Scientist: The target is prophage integrase IntS, or possibly one domain of it: MALSDTAIRNAKPQTKQYKLFDGGGLFLIVRPTGAKLWRLKYRFGGKELQLSIGTYPETTLKEARERREDARRTMDAGADPSVERKKVAAAAVLAAGSTFSVIAEE

The starting minibinder is: SIEDIFEEFMDEFETYMAKDKSKNGESSVEKFRRIFRRIFRRTMRRNGIDSEEEYRRYGELYLEWLQ

This is the structural model for those sequences.
Amino acid sequence: MALSDTAIRNAKPQTKQYKLFDGGGLFLIVRPTGAKLWRLKYRFGGKELQLSIGTYPETTLKEARERREDARRTMDAGADPSVERKKVAAAAVLAAGSTFSVIAEE
Amino acid sequence: SIEDIFEEFMDEFETYMAKDKSKNGESSVEKFRRIFRRIFRRTMRRNGIDSEEEYRRYGELYLEWLQ
């Protein structure tokens, strides 16, 4: 059963975190704090895994569904979406240059 | 865990990169570095990691974790 923007917007925090399912492995975690976190449950290499996709409302339902489809394309190509996310991040760091040590410099 | 911290960072970094605007005269690389530094340090502080030496150390660990 697919989610709607209205259902997500109206989801209230409870004393324990809970999940709202969109189908196709995509779900939203509603934390007791009120935070709403997108996750994708998927299988790869015989294991059940989860991919962190973003935070509602900064990542919309439409964007979360798009990222699910991106993850599926990655799996169809034979790659683990979590590993591919790391590869993309690593390539971006390399493209930012050898002076990327700005993380810690004063 | 440290992996959870790094995933928290990645989520926020990607969100800010998508929505934050470049400053006047700022290149794509300059924007990347500015947002990376801001979000990484904020994520570390939120998780109890709050010194320049630790920021450098955890930054190196993050880069290794991406490998």

Colleague: All structures and binding outcomes here are computed, with no measurements behind them.

Scientist: What does E52K+Y62K+W65Q do? In binder helix 3, E52 grazes target A104, Y62 grazes target A89, and W65 rests against target K86.

Colleague: Computed binding drops sharply, and no reliable pose emerges. Losing two aromatic side chains may weaken both the interface and the binder's fold. The starting design remains the incumbent.

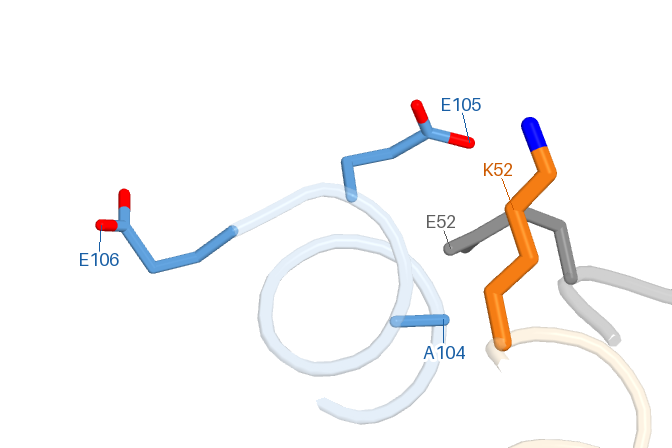
E52K near target A104, E105 and E106, with the old side chain gray, the new one orange and target residues blue. Each close-up shows one of several predicted models, with close polar atoms joined by dashes; the text counts only contacts that most of the models share.

Scientist: And D11A+E12D+E14L, in helix 1? D11 hydrogen-bonds to target S52, D11 and E14 both form salt bridges with target R85, and E12 has no lasting contact.

Colleague: Predicted binding goes up greatly, making this the incumbent. A11 nestles against target S52 and I53, D12 hydrogen-bonds to target T55, including its backbone, and L14 lies against target R85. Binder E7 now pairs with that arginine, and binder M10 gains target K86 and A89. The helix may seat better with fewer acids around one arginine, though no single mutation can be credited.

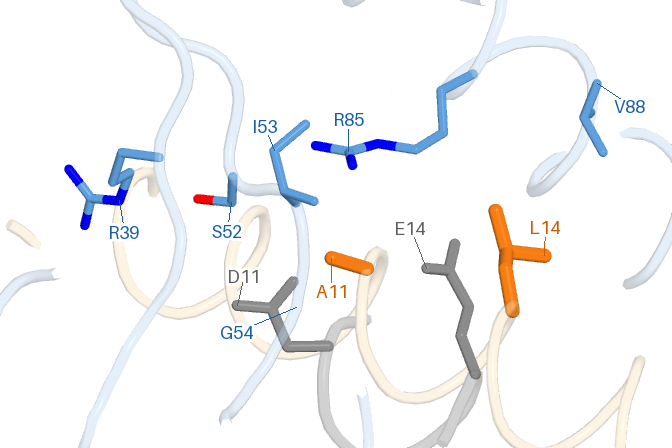
D11A and E14L near target S52, I53 and R85.

Scientist: What about K19M+L63V+L66A? K19 bonds to target E63 and the backbone of target E58. L63 contacts target V93, F100 and I103, while L66 covers target A89 and A90.

Colleague: Computed binding falls steeply, leaving no dependable pose. Methionine cannot form a salt bridge, and shrinking both leucines probably leaves hydrophobic surface uncovered.

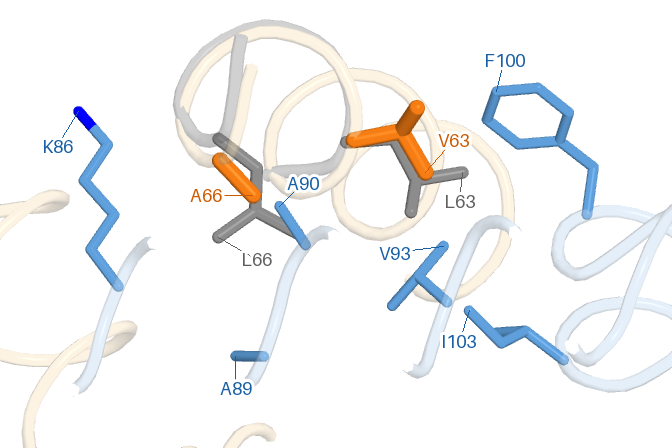
L66A and L63V near target A89, A90, V93, F100 and I103.

Scientist: How does E7V+E8Q+E64R fare? E7 pairs with target R85 and E8 with target R31, while E64 has no regular partner.

Colleague: There is a large fall in predicted binding. V7 and Q8 only brush the target, R64 finds no partner, and binder N47 loses its hydrogen bond to target R31. The two missing salt bridges are the likeliest cause.

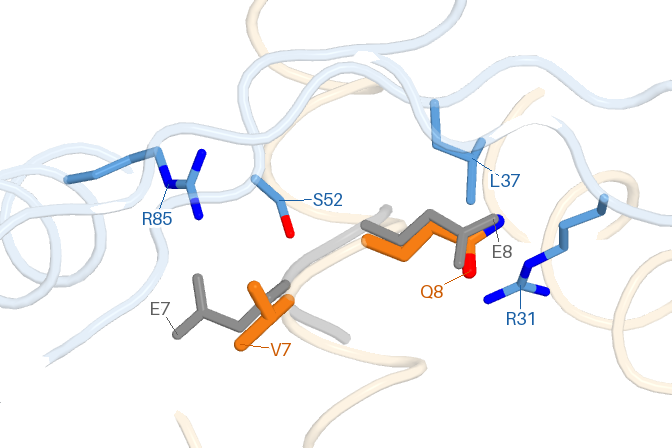
E8Q and E7V near target R31, S52 and R85.

Scientist: Take R46V+N47P+L66D. In helix 2, R46 lies on target A35 and L37, and N47 hydrogen-bonds to target R31. L66 covers target A89 and A90.

Colleague: Modelled binding goes far down, with no trustworthy pose. Proline may distort the helix end, and aspartate would put a charge against nonpolar alanines.

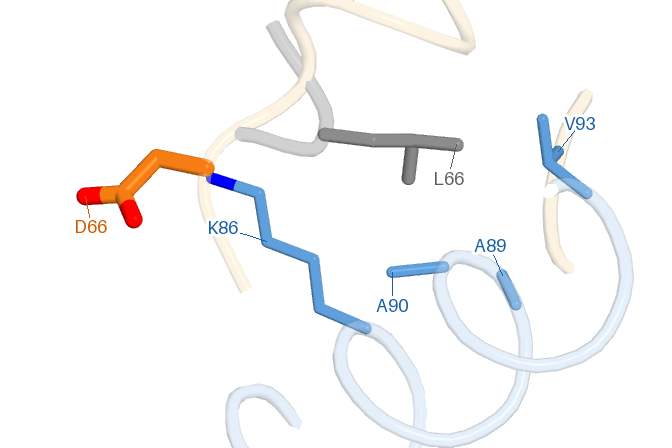
L66D laid onto the incumbent's pose near target K86, A89, A90 and V93.

Scientist: What happens with Y16A+N24E+F40L? Y16 touches and hydrogen-bonds to target E58. Neither N24, in a loop, nor F40, in helix 2, steadily meets the target.

Colleague: Computed binding goes up, and this becomes the incumbent. None of the new residues holds a target contact, but binder R37 gains a salt bridge to target E106. The effect may be indirect, as the contacts don't fully explain it.

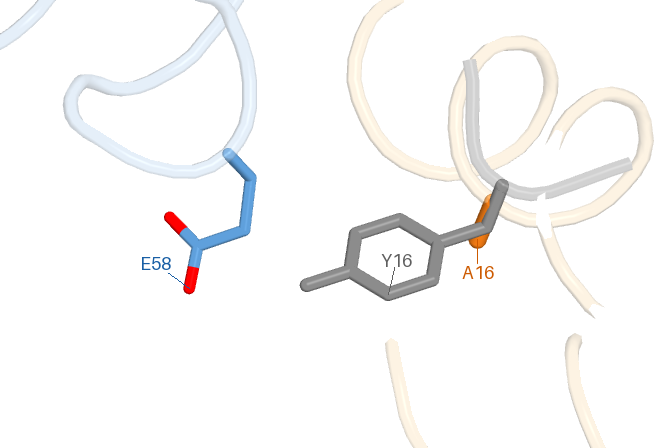
Y16A beside target E58.

Scientist: And K19R+R37E+L66M? K19 bonds to target E58 and E63, R37 pairs with target E106, and L66 sits on target A89 and A90.

Colleague: Predicted binding goes down heavily. R19 keeps both bonds but approaches the like-charged target R67, E37 loses its partner, and M66 shifts to target A89 and V93. Binder R42 also loses its salt bridge to target E58. Poorer charge matching is a plausible cause.

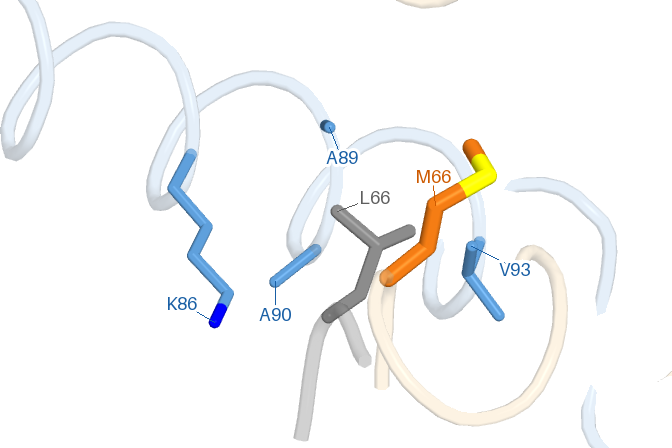
L66M near target A89, A90 and V93.

Scientist: How about R33M+F36K+R56W? The original residues lean on target V102, I103 and A104, respectively.

Colleague: Computed binding declines sharply. No replacement keeps a steady contact, and binder R37 lets go of target E106. Lysine probably suits this hydrophobic patch poorly, though all three mutations may contribute.

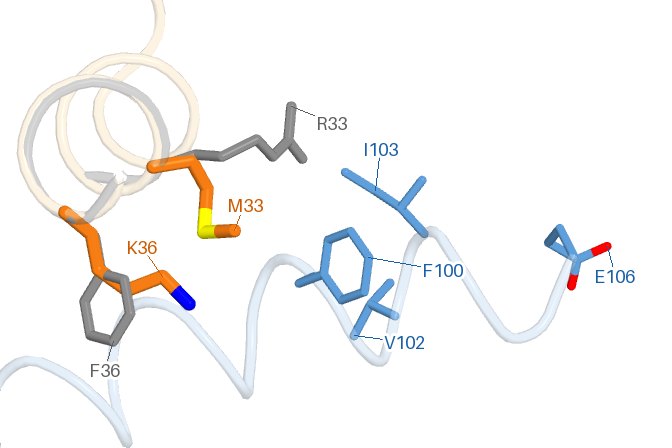
R33M and F36K near target F100, V102 and I103.

Scientist: What of E7K+A11P+F36Y? E7 pairs with target R85, A11 fits against target S52 and I53, and F36 touches target I103.

Colleague: The variant is predicted to bind far more weakly. K7 merely skims target S52, and Y36 loses its contact. P11 keeps its neighbours and adds target G54, but proline may strain helix 1, while lysine cannot replace an acid's attraction to arginine.

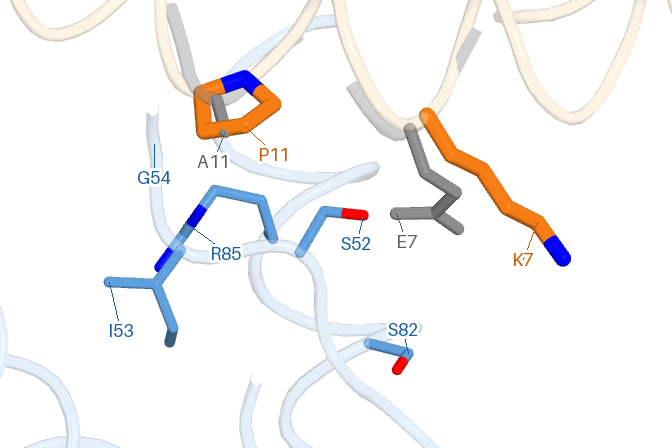
A11P and E7K near target S52, I53, G54 and R85.

Scientist: Consider F36L+L40M+Y55W. F36 meets target I103, while L40 and Y55 have no persistent target contact.

Colleague: Modelled binding plunges, and the pose is uncertain. All three stay hydrophobic, so shape may matter, either at the interface or within the binder's core.

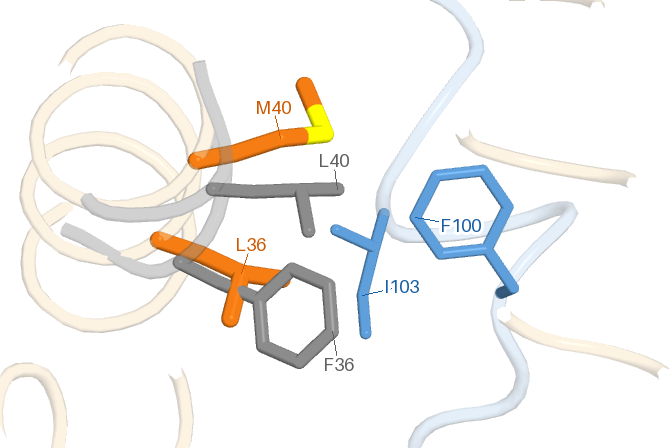
F36L and L40M laid onto the incumbent's pose near target F100 and I103.

Scientist: And D12L+L14Q+R56S? D12 hydrogen-bonds to target T55, L14 lies along target R85, and R56 touches target A104.

Colleague: Computed binding is much lower. L12 rests on target G54 and T55 without hydrogen bonds, Q14 makes only glancing contacts, and S56 makes none that last. Binder E8 also loses target R31. New bonds from binder R46 to target T55 and E58 apparently cannot compensate.

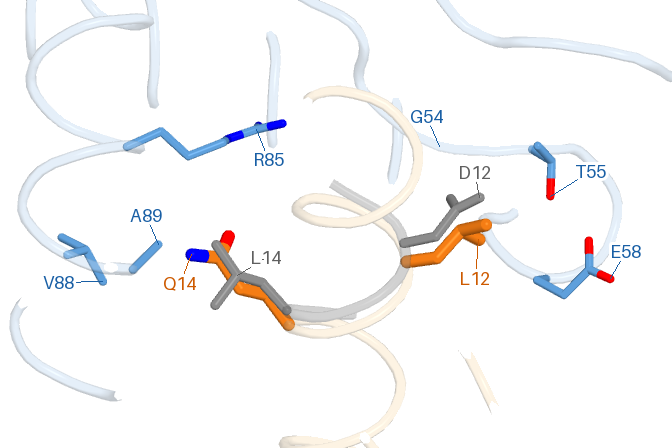
D12L and L14Q near target G54, T55 and R85.

Scientist: What does D12Q+R33I+F36M give? D12 bonds to target T55, while R33 and F36 contact target V102 and I103.

Colleague: A steep drop in predicted binding, with no convincing pose. Glutamine may be too long to reproduce aspartate's bonds, and methionine lacks phenylalanine's flat ring.

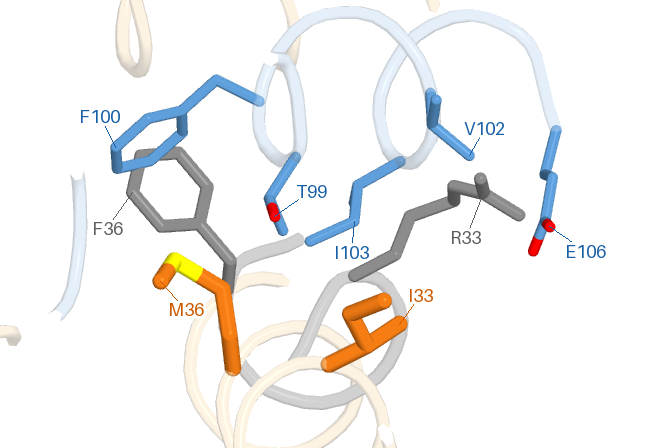
R33I and F36M near target F100, V102 and I103.

Scientist: How does E8Q+R37Q+L40N compare? E8 pairs with target R31 and R37 with target E106, while L40 has no steady target partner.

Colleague: Computed binding goes down a long way. Q8 only grazes the target, Q37 hydrogen-bonds to the backbone of target I103, and N40 remains without a partner. Neutral amides seem poor substitutes for the charges, and asparagine may also unsettle the binder's core.

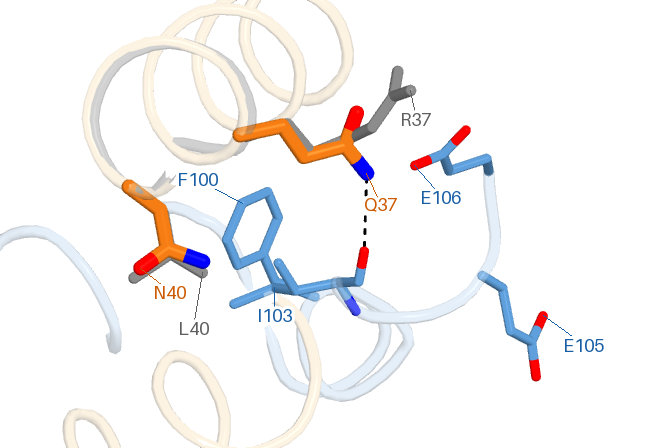
R37Q and L40N near target I103 and E106.

Scientist: What about L14I+R56K+L63M? L14 contacts target R85, R56 target A104, and L63 target V93, F100 and I103.

Colleague: Predicted binding is essentially unchanged, so the incumbent stays. I14 and M63 keep the same partners, and K56 moves to target F100. Retaining similar size and chemistry probably explains the tolerance.

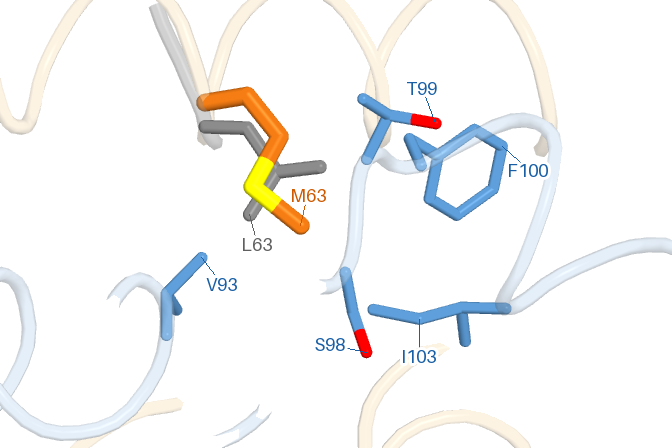
L63M near target V93, F100 and I103.

Scientist: And E7L+L14E+R33K? E7 forms a salt bridge with target R85, L14 lies against that same arginine, and R33 touches target V102.

Colleague: Modelled binding falls substantially. L7 just brushes target S52, while E14 and K33 keep their positions' contacts. E14 forms no salt bridge, however, so moving the acid along the helix apparently fails to replace the lost pairing.

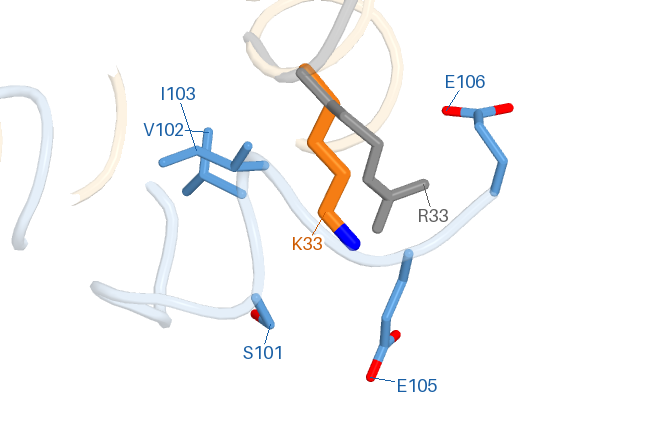
R33K near target V102, I103 and E106.

Scientist: What follows from E7I+E8R+E60I? E7 and E8 pair with target R85 and R31, and E60 rests on target F100.

Colleague: Computed binding drops severely, and no credible pose is found. Both acids facing the target's arginines are gone, and R8 would probably repel target R31.

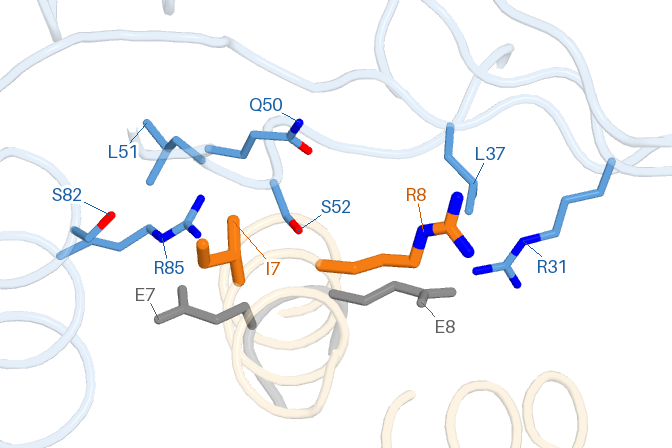
E8R and E7I laid onto the incumbent's pose near target R31, S52 and R85.

Scientist: Take R46K+D50V+R56K. R46 lies on target A35 and L37, close to the like-charged target R31. D50, in a loop, has no stable contact, and R56 touches target A104.

Colleague: Predicted binding goes down markedly. K46 keeps target A35 and hydrogen-bonds to target T55 but leaves target L37. V50 has no partner, and K56 hardly reaches target A104. Since R56K was tolerated in another combination, the other two mutations are more suspect, but the contacts don't settle it.

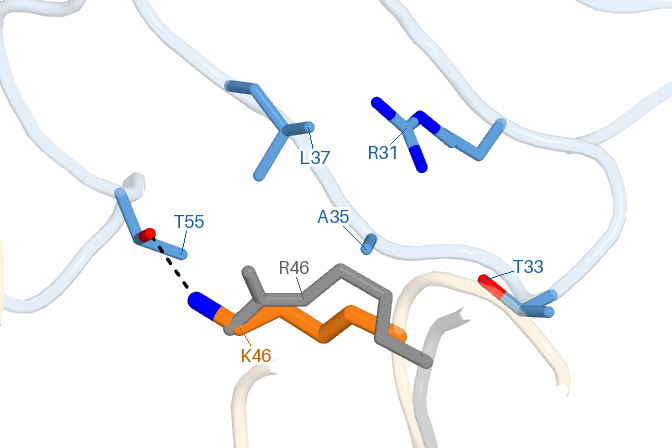
R46K near target R31, A35, L37 and T55.

Scientist: And E8I+D12G+F36V? E8 pairs with target R31, D12 bonds to target T55, and F36 meets target I103.

Colleague: The computed loss of binding is large, with no reliable pose. Two polar anchors and an aromatic ring disappear together, and glycine may loosen helix 1.

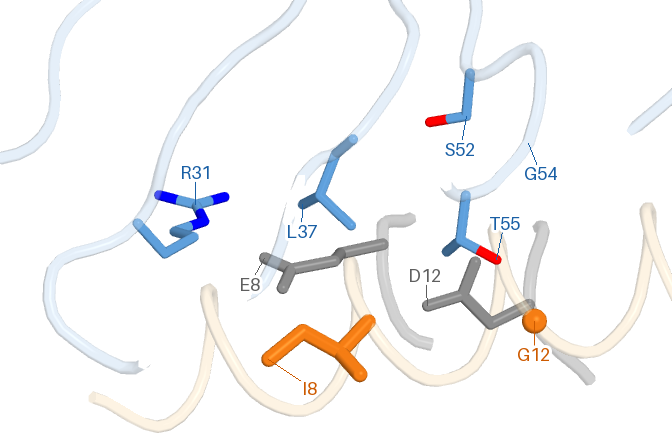
E8I and D12G near target R31, G54 and T55.

Scientist: Which design is best overall?

Colleague: The one carrying D11A+E12D+E14L and Y16A+N24E+F40L. It has a confidently modelled interface and far stronger predicted binding than the start. Its sequence is: SIEDIFEEFMADFLTAMAKDKSKEGESSVEKFRRIFRRILRRTMRRNGIDSEEEYRRYGELYLEWLQ

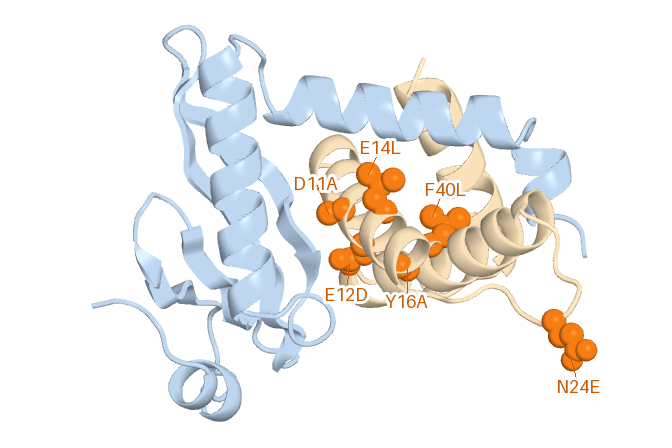
The whole final complex, with the target pale blue, the binder pale orange and side chains that differ from the start as orange spheres.

Scientist: So what does this target want from a binder?

Colleague: Mutations came in groups, so individual preferences are inferences. On binder helix 1, the predictions favor acids at 7 and 8 for target R85 and R31, a small residue at 11 against target S52 and I53, and aspartate at 12 for target T55. Leucine or isoleucine at 14 suits target R85, with binder M10 packing nearby, and lysine at 19 suits target E58 and E63.

On helices 2 and 3, they favor hydrophobic cover for the target surface from A89 to I103, supplied by binder V29, F32, F36, L66 and leucine or methionine at 63. Binder R33 and R46 add packing, R37 and R42 pair with target E106 and E58, and position 56 appears to accept either arginine or lysine.

The predictions argue against removing or reversing the paired charges, putting proline in the helices, and shrinking or charging the hydrophobic contacts. They also favor keeping binder F36, since every variant that replaces it, even with tyrosine or leucine, has much weaker computed binding.